# Side-chain swaps in a nanobody against a DUF2267 protein

The target was a DUF2267 domain-containing protein from Bacteria candidate phyla: MRARQVYSRVAVEAELDTLEESRRATAAVLQALRDRLTPDEARQAAAQLPRELKELWAGGRPPMTRPLRLHRREFLERVRLDADLRSTVQAELVTDAVFAAMKEQISEGEADDIMAQLPRDLKTQWARA

The starting binder was a 126-residue nanobody: QVQLVESGGGLVQAGGSLRLSCAASGRYFGRLRMGWFRQAPGKEREIVGAISAKSGSTYYADSVRGRVTISRDYAQNTVYLQMNSLKPEDTAVYYCAALGDLFDLPTIEEEDILYWGQGTQVTVSS

Co-folded model of the target and the binder:
Amino acid sequence: MRARQVYSRVAVEAELDTLEESRRATAAVLQALRDRLTPDEARQAAAQLPRELKELWAGGRPPMTRPLRLHRREFLERVRLDADLRSTVQAELVTDAVFAAMKEQISEGEADDIMAQLPRDLKTQWARA
Amino acid sequence: QVQLVESGGGLVQAGGSLRLSCAASGRYFGRLRMGWFRQAPGKEREIVGAISAKSGSTYYADSVRGRVTISRDYAQNTVYLQMNSLKPEDTAVYYCAALGDLFDLPTIEEEDILYWGQGTQVTVSS
Repeated sequence: MRARQVYSRVAVEAELDTLEESRRATAAVLQALRDRLTPDEARQAAAQLPRELKELWAGGRPPMTRPLRLHRREFLERVRLDADLRSTVQAELVTDAVFAAMKEQISEGEADDIMAQLPRDLKTQWARA
Repeated sequence: QVQLVESGGGLVQAGGSLRLSCAASGRYFGRLRMGWFRQAPGKEREIVGAISAKSGSTYYADSVRGRVTISRDYAQNTVYLQMNSLKPEDTAVYYCAALGDLFDLPTIEEEDILYWGQGTQVTVSS
């Protein structure tokens, strides 16, 4: 799946109106997920992403030495703020769309490894996406 | 997530008519450009026609121009393909397809499709 398909899908499913909004929302989710993972797992996940998504994954805050312990509420609030979204509901829609798109890019084994590092509430959201 | 379900396919005599339907699940119907593609046995999938998300503007491939009409029902989240004067050459699996309106695309490219239906068989007997 190319990055433009990801941005288009996110815009449809999270009701965003511009490419910039969709790209920003996509980046916010990828970066929040990256920061929730160990550095080794984050590197392994990034290695399977297409180039443009890999660049979004690598952007934003400096790499962390240990995972930021975000539960679902804090994860969604961080996405909402970083993407300048109107509500946590919209952040949830964005997160679902980006998780689904990412899972199409990575192996089943990598998806399982990511899920294993997530707290129960985020694990549920990752699995349903 | 959007799901597209085609219906209305079947066997029809040459010269006959058939109406295909594509029901979209989900609340996003008004944000989708919709199109119909077809794939005859042993051939590449090709566009039949398309309809815009908002304006109702339509496009038809030359091979079907004048014989097909695409329309939308926003209340039922459904797109229709009305086919008239059917020929044996129209025998194919017909696919409903959708893409967003985020990019200002002049045509529908297969590589930009976000959602595909499962397909419905149309067979035109001579």

The site lay near the target's N-terminus, where a helix carrying Arg4, Gln5, Ser8, Val12 and Glu13 led through a loop containing Glu15 and Asp17 into another helix at Leu19. The nanobody met this mix of charged and nonpolar surface with CDR1 and CDR3. Numbering runs sequentially along each chain, without an antibody scheme.

All structures, and all verdicts on whether binding rose, fell or held, came from computation rather than measurement. Each candidate was compared with the parent sequence, the best design up to that point.

## I113V

I113V, in CDR3, was expected to reduce affinity. Both isoleucine and the shorter valine hydrogen-bonded to target Gln5 through their backbone, so the contacts did not explain the decline.

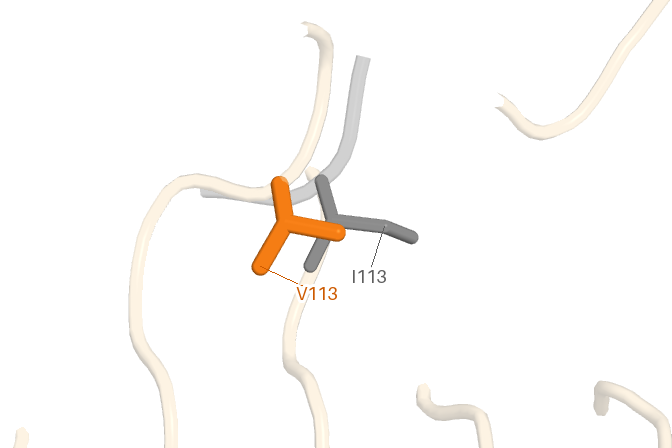
I113V, with no target residue near enough to draw; close-ups show old side chains gray, new ones orange and target residues blue. These views use one predicted model apiece and draw its polar contacts as dashes; the text goes by what most predictions agree on, which may be fewer bonds.

## R27F, E111N and D112W

Combining R27F in CDR1 with E111N and D112W in CDR3 was expected to reduce affinity sharply. The original residues had formed salt bridges with target Glu15, Arg2 and Arg4, respectively, and their replacements were all uncharged. No reliable complex emerged, perhaps because so much charge pairing went at once.

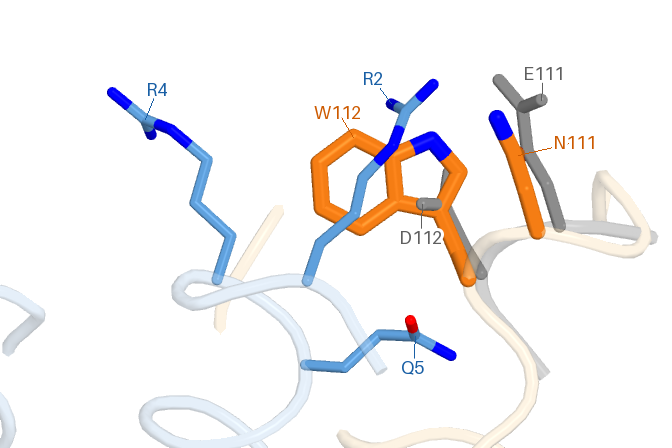
D112W and E111N beside target Arg2, Arg4 and Gln5.

## G100L and F103M

The CDR3 swaps G100L and F103M lowered predicted affinity. Leucine rested against target Ser8 and Val12, which glycine had only grazed, but methionine did not maintain the phenylalanine's contacts with target Arg4 and Leu19. Binder Arg31 also lost its salt bridge to target Asp17. Either swap could have been responsible.

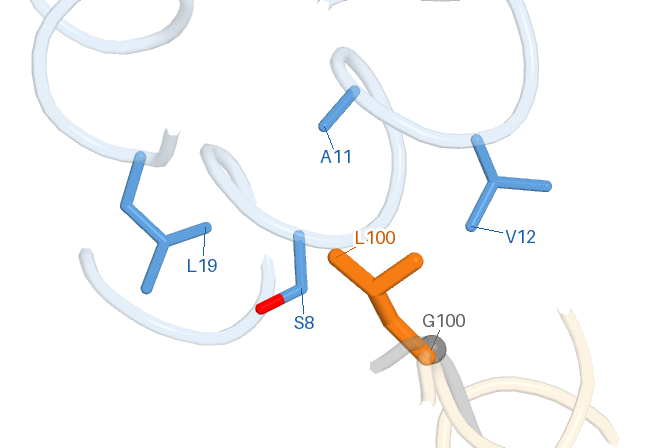
G100L with target Ser8, Ala11, Val12 and Leu19.

## R33A and L102N

With R33A in CDR1 and L102N in CDR3, affinity was expected to fall steeply. No credible binding mode was found. Binder Arg33 had made no lasting target contact, whereas Leu102 had nestled against target Tyr7, Ala11, Thr18 and Leu19. A polar amide plausibly suited that largely nonpolar patch poorly, though Arg33 may have mattered indirectly.

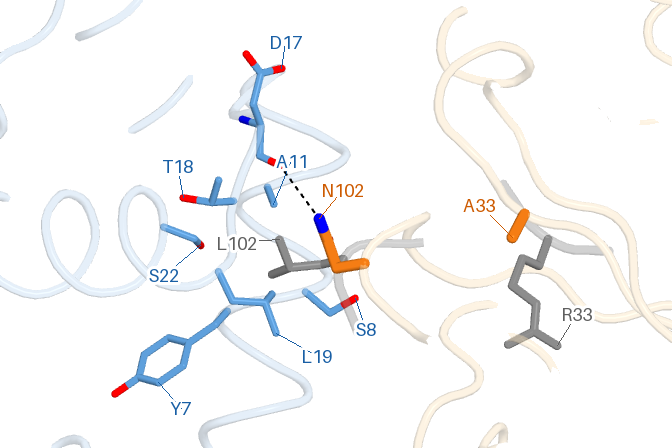
L102N and R33A, with target residues including Tyr7, Ala11, Thr18 and Leu19.

## Y28F and Y115E

Y28F in CDR1 and Y115E in CDR3 brought a large predicted loss of affinity. Both binder tyrosines had hydrogen-bonded to target Glu13, Tyr28 to its backbone while also lying against Val12. The swaps removed both hydroxyls and introduced an acid that might repel Glu13, but the model was too uncertain to show what happened.

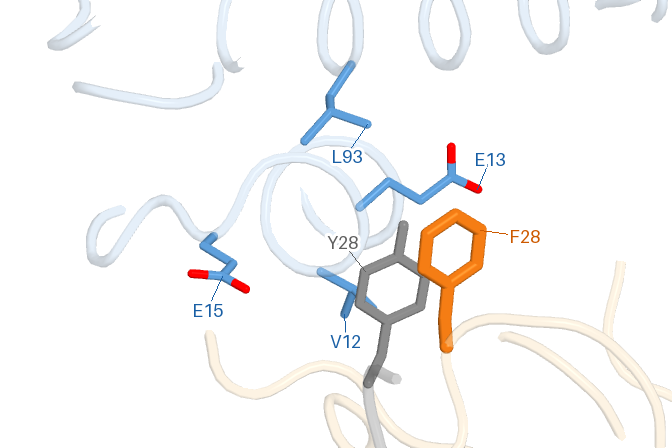
Y28F near target Val12, Glu13, Glu15 and Leu93.

## D112H

On its own, D112H in CDR3 was expected to reduce affinity greatly. The aspartate had paired with target Arg4, and with histidine the binder could not be placed reliably. The bulkier ring may have fitted badly here, besides lacking the negative charge.

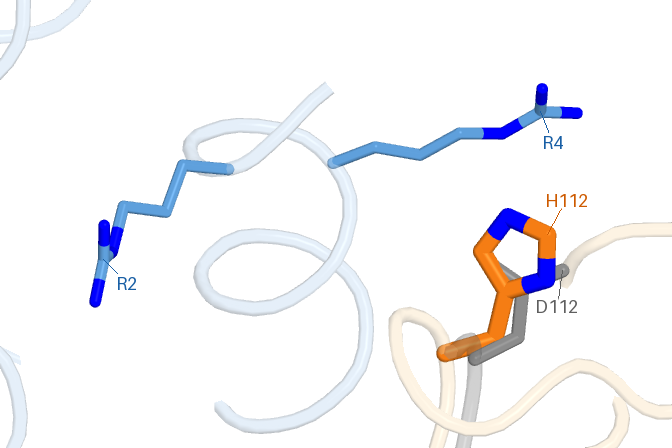
D112H next to target Arg2 and Arg4.

## F103R

The CDR3 swap F103R was expected to enhance affinity. Phenylalanine had leaned on target Arg4 and Leu19. Arginine instead engaged the target's loop, forming a salt bridge and a backbone-to-backbone hydrogen bond with Asp17 and lying against Thr18.

A long, positive side chain apparently suited this acidic loop, enough to offset the loss of salt bridges from binder Arg27 to target Glu15 and from Arg31 to Asp17. This candidate became the parent sequence.

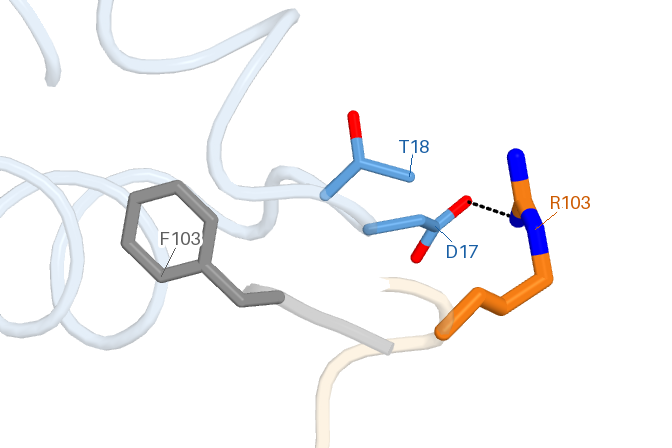
F103R with target Asp17 and Thr18, the old binder overlaid on the new pose.

## L32F and L102F

Together, L32F in CDR1 and L102F in CDR3 raised predicted affinity. Position 32 stayed against target Val12. Phe102 kept the leucine's contacts with target Ser8, Ala11, Thr18 and Leu19, gave up Asp17, and reached Tyr7 and Ser22. Its broad ring may have filled the space between the helices better, although neither swap was tried alone. Both were carried forward.

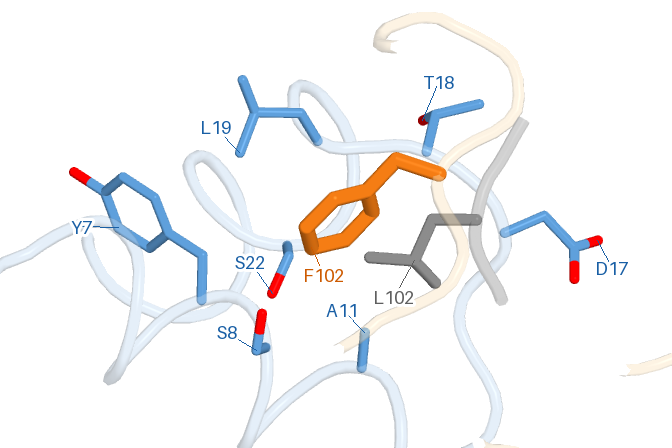
L102F among target Tyr7, Ser8, Ala11, Asp17, Thr18, Leu19 and Ser22.

## D112T

D112T, in CDR3, was expected to leave affinity about the same. Threonine lost the salt bridge to target Arg4 but still rested against it, and its backbone hydrogen-bonded to target Ser8. Binder Glu109 picked up a salt bridge with Arg4, which may have compensated. The parent sequence kept its aspartate.

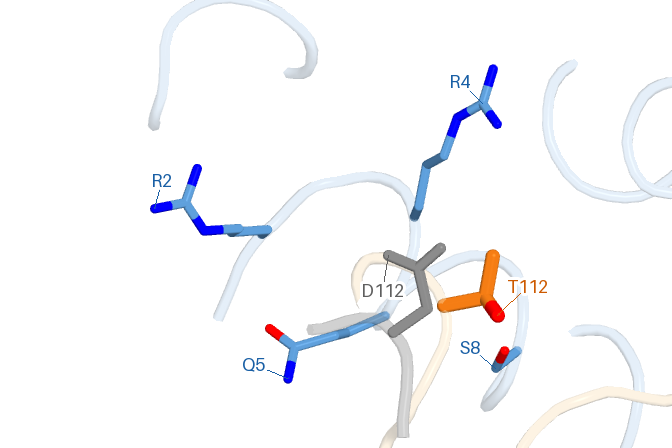
D112T with target Arg2, Arg4, Gln5 and Ser8.

## F102I and R103F

Pairing F102I with R103F in CDR3 was expected to reduce affinity substantially. Isoleucine kept the ring's contacts except target Ser22. Phe103 turned toward target Arg4 and Ser8, abandoning Asp17 and Thr18, and neighboring binder Asp104 lost its hold on target Thr18 and Leu19. Release of the target's loop was a plausible cause, though the smaller residue at 102 may have contributed.

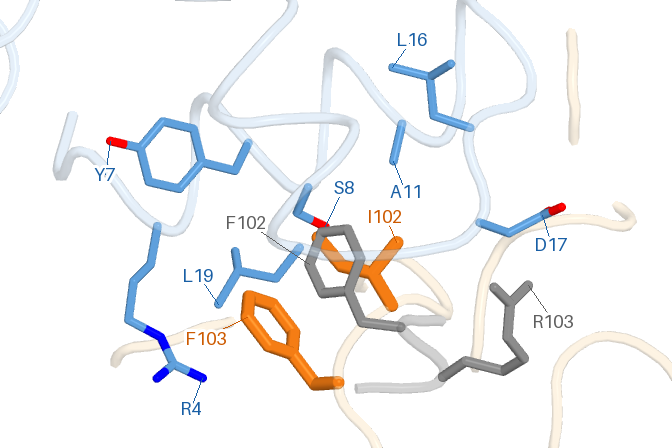
F102I and R103F, with target residues including Arg4, Ser8, Asp17 and Leu19.

## L105W

Predicted affinity fell with L105W in CDR3. Tryptophan preserved the leucine's contact with target Arg4 and added Leu19, so the contacts offered no explanation. Touching more of the target was not sufficient in itself.

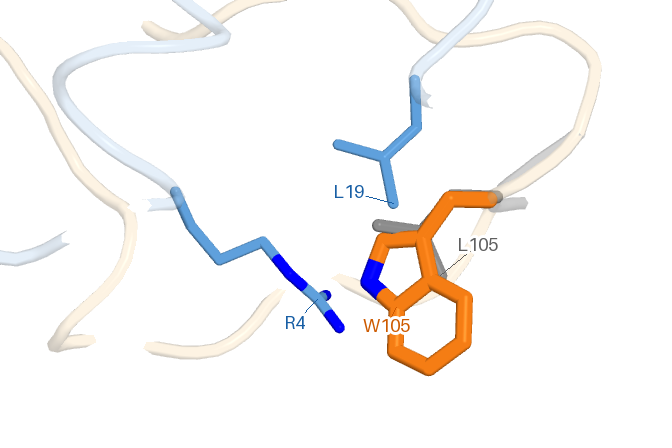
L105W beside target Arg4 and Leu19.

## G100N and D101Y

The adjacent CDR3 swaps G100N and D101Y were expected to weaken binding markedly. Asparagine pressed on target Ser8 and Val12 but lost the glycine's backbone hydrogen bond to Ser8. Tyrosine, like the aspartate before it, only brushed target Asp17. Binder Arg103 also lost its salt bridge to Asp17, suggesting that the added bulk had disturbed CDR3.

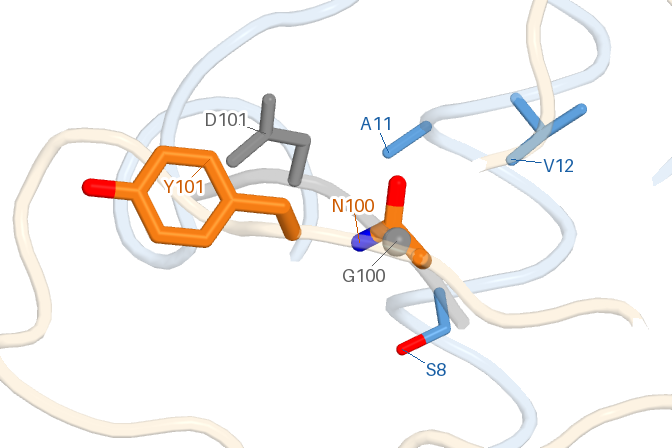
G100N and D101Y with target Ser8, Ala11 and Val12.

## F32M and L114M

Introducing F32M in CDR1 and L114M in CDR3 was expected to reduce affinity. Met32 still touched target Val12, while Met114 kept target Ser8 and Arg9 but lost Gln5. Flexible methionine may have fitted the helix less snugly, even though binder Glu111 gained bonds to target Arg2 and Gln5.

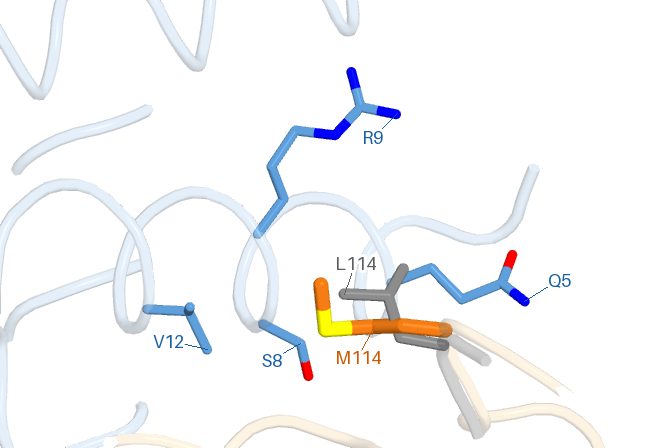
L114M along target Gln5, Ser8, Arg9 and Val12.

## I113F

For I113F in CDR3, the prediction was weaker binding. The backbone hydrogen bond to target Gln5 survived, while binder Leu105 lost contact with target Arg4. Since valine had also fared worse here, isoleucine may have helped shape CDR3 without its side chain touching the target.

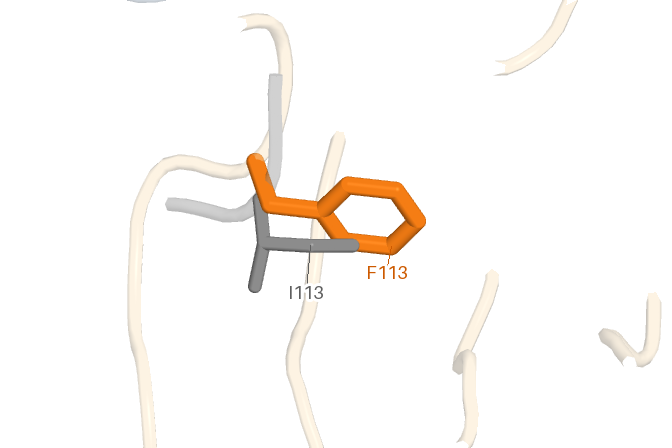
I113F, with no target residue within drawing range.

## Y28R, R31I and K54Y

Y28R and R31I in CDR1, with K54Y in CDR2, were expected to reduce affinity severely. Binder Tyr28 had covered target Val12 and Glu13, Arg31 had bonded to their backbone and paired with Glu15, and Lys54 had paired with Asp17. No dependable complex was obtained. Removing positive partners of the acidic loop may have hurt, but the swaps could not be separated.

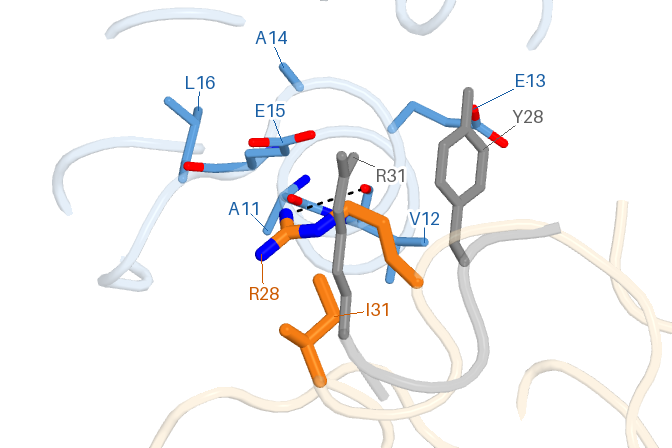
Y28R and R31I beside the target stretch from Ala11 to Leu16.

## L114I

L114I, in CDR3, lowered expected affinity. Like methionine, isoleucine kept target Ser8 and Arg9 but missed Gln5, and the backbone of binder Gly100 lost its hydrogen bond to Ser8. Because leucine and isoleucine are isomers, shape seemed to matter here as well as hydrophobicity.

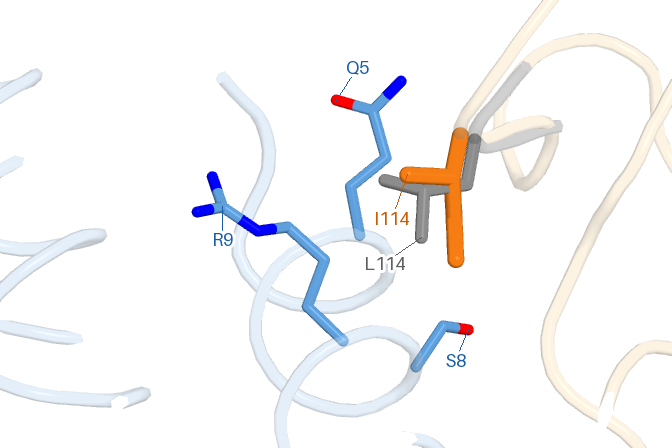
L114I against target Gln5, Ser8 and Arg9.

## F102V

A steep drop in affinity was predicted for F102V in CDR3. Valine touched target Asp17, Thr18 and Leu19 but no longer reached Tyr7, Ser8, Ala11 or Ser22, and binder Tyr28 lost contact with target Val12. Valine was probably too small to span the two helices, supporting the need for a large nonpolar residue here.

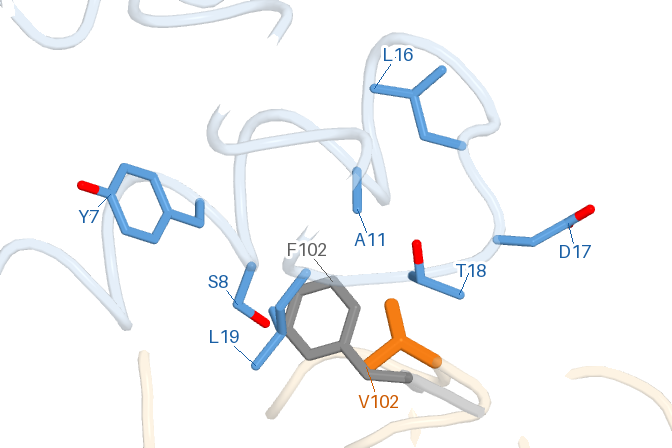
F102V, with target residues including Tyr7, Ser8, Ala11, Asp17, Thr18 and Leu19.

## F32L, G100A and L105Y

F32L in CDR1, joined by G100A and L105Y in CDR3, was expected to enhance affinity. The restored Leu32 stayed on target Val12. Ala100 kept the backbone hydrogen bond to target Ser8 and added packing against it, perhaps because a methyl group fitted where larger side chains had not.

Tyr105 retained the leucine's contact with target Arg4, added a hydrogen bond to it, and reached Leu19. That bond, which tryptophan had not made, may have helped. No swap could be credited individually, and all were kept.

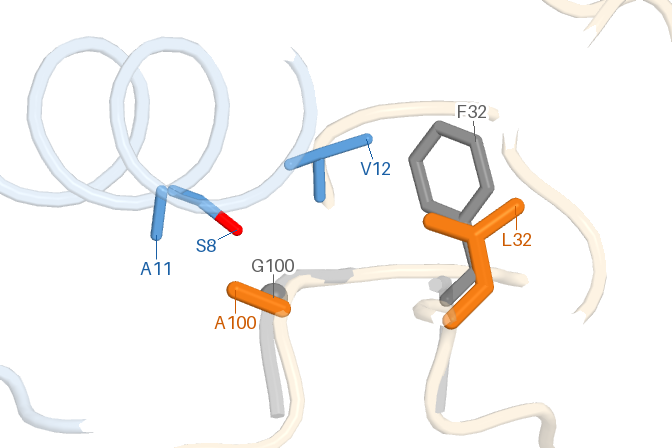
G100A and F32L with target Ser8, Ala11 and Val12.

## The resulting design

The last candidate was the best overall, with a confidently modelled interface and far higher predicted affinity than the start. It differed from the starting nanobody by G100A, L102F, F103R and L105Y.

Its sequence was: QVQLVESGGGLVQAGGSLRLSCAASGRYFGRLRMGWFRQAPGKEREIVGAISAKSGSTYYADSVRGRVTISRDYAQNTVYLQMNSLKPEDTAVYYCAALADFRDYPTIEEEDILYWGQGTQVTVSS

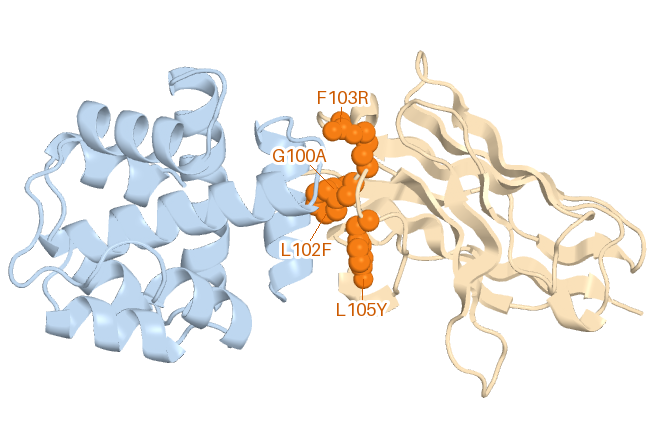
The final complex, with the target pale blue, the binder pale orange and side chains that differ from the start as orange spheres.

## What this target wants from a binder

The predictions favored a large nonpolar residue at binder position 102, with phenylalanine spanning target Tyr7, Ala11 and Leu19. They also favored arginine at 103 to pair with target Asp17, the only enhancement traced to a single swap. Beside it, binder Asp104 hydrogen-bonded to the target backbone at Leu19 and Glu20.

Along the first helix, the preferred design placed a small residue at 100 against target Ser8, leucine at 114 across Gln5, Ser8 and Arg9, and isoleucine at 113. Binder Tyr105 and Asp112 held target Arg4, although threonine was tolerated at 112. In CDR1, Tyr28 and a nonpolar residue at 32 covered target Val12, while Arg31 paired with Glu15.

The predictions argued against valine at 102, histidine at 112, tryptophan at 105, and even conservative swaps at 113 and 114. With less certainty, since these came only in combinations, they disfavored asparagine at 102, anything larger than alanine at 100, and removing several charged or hydrogen-bonding side chains at once.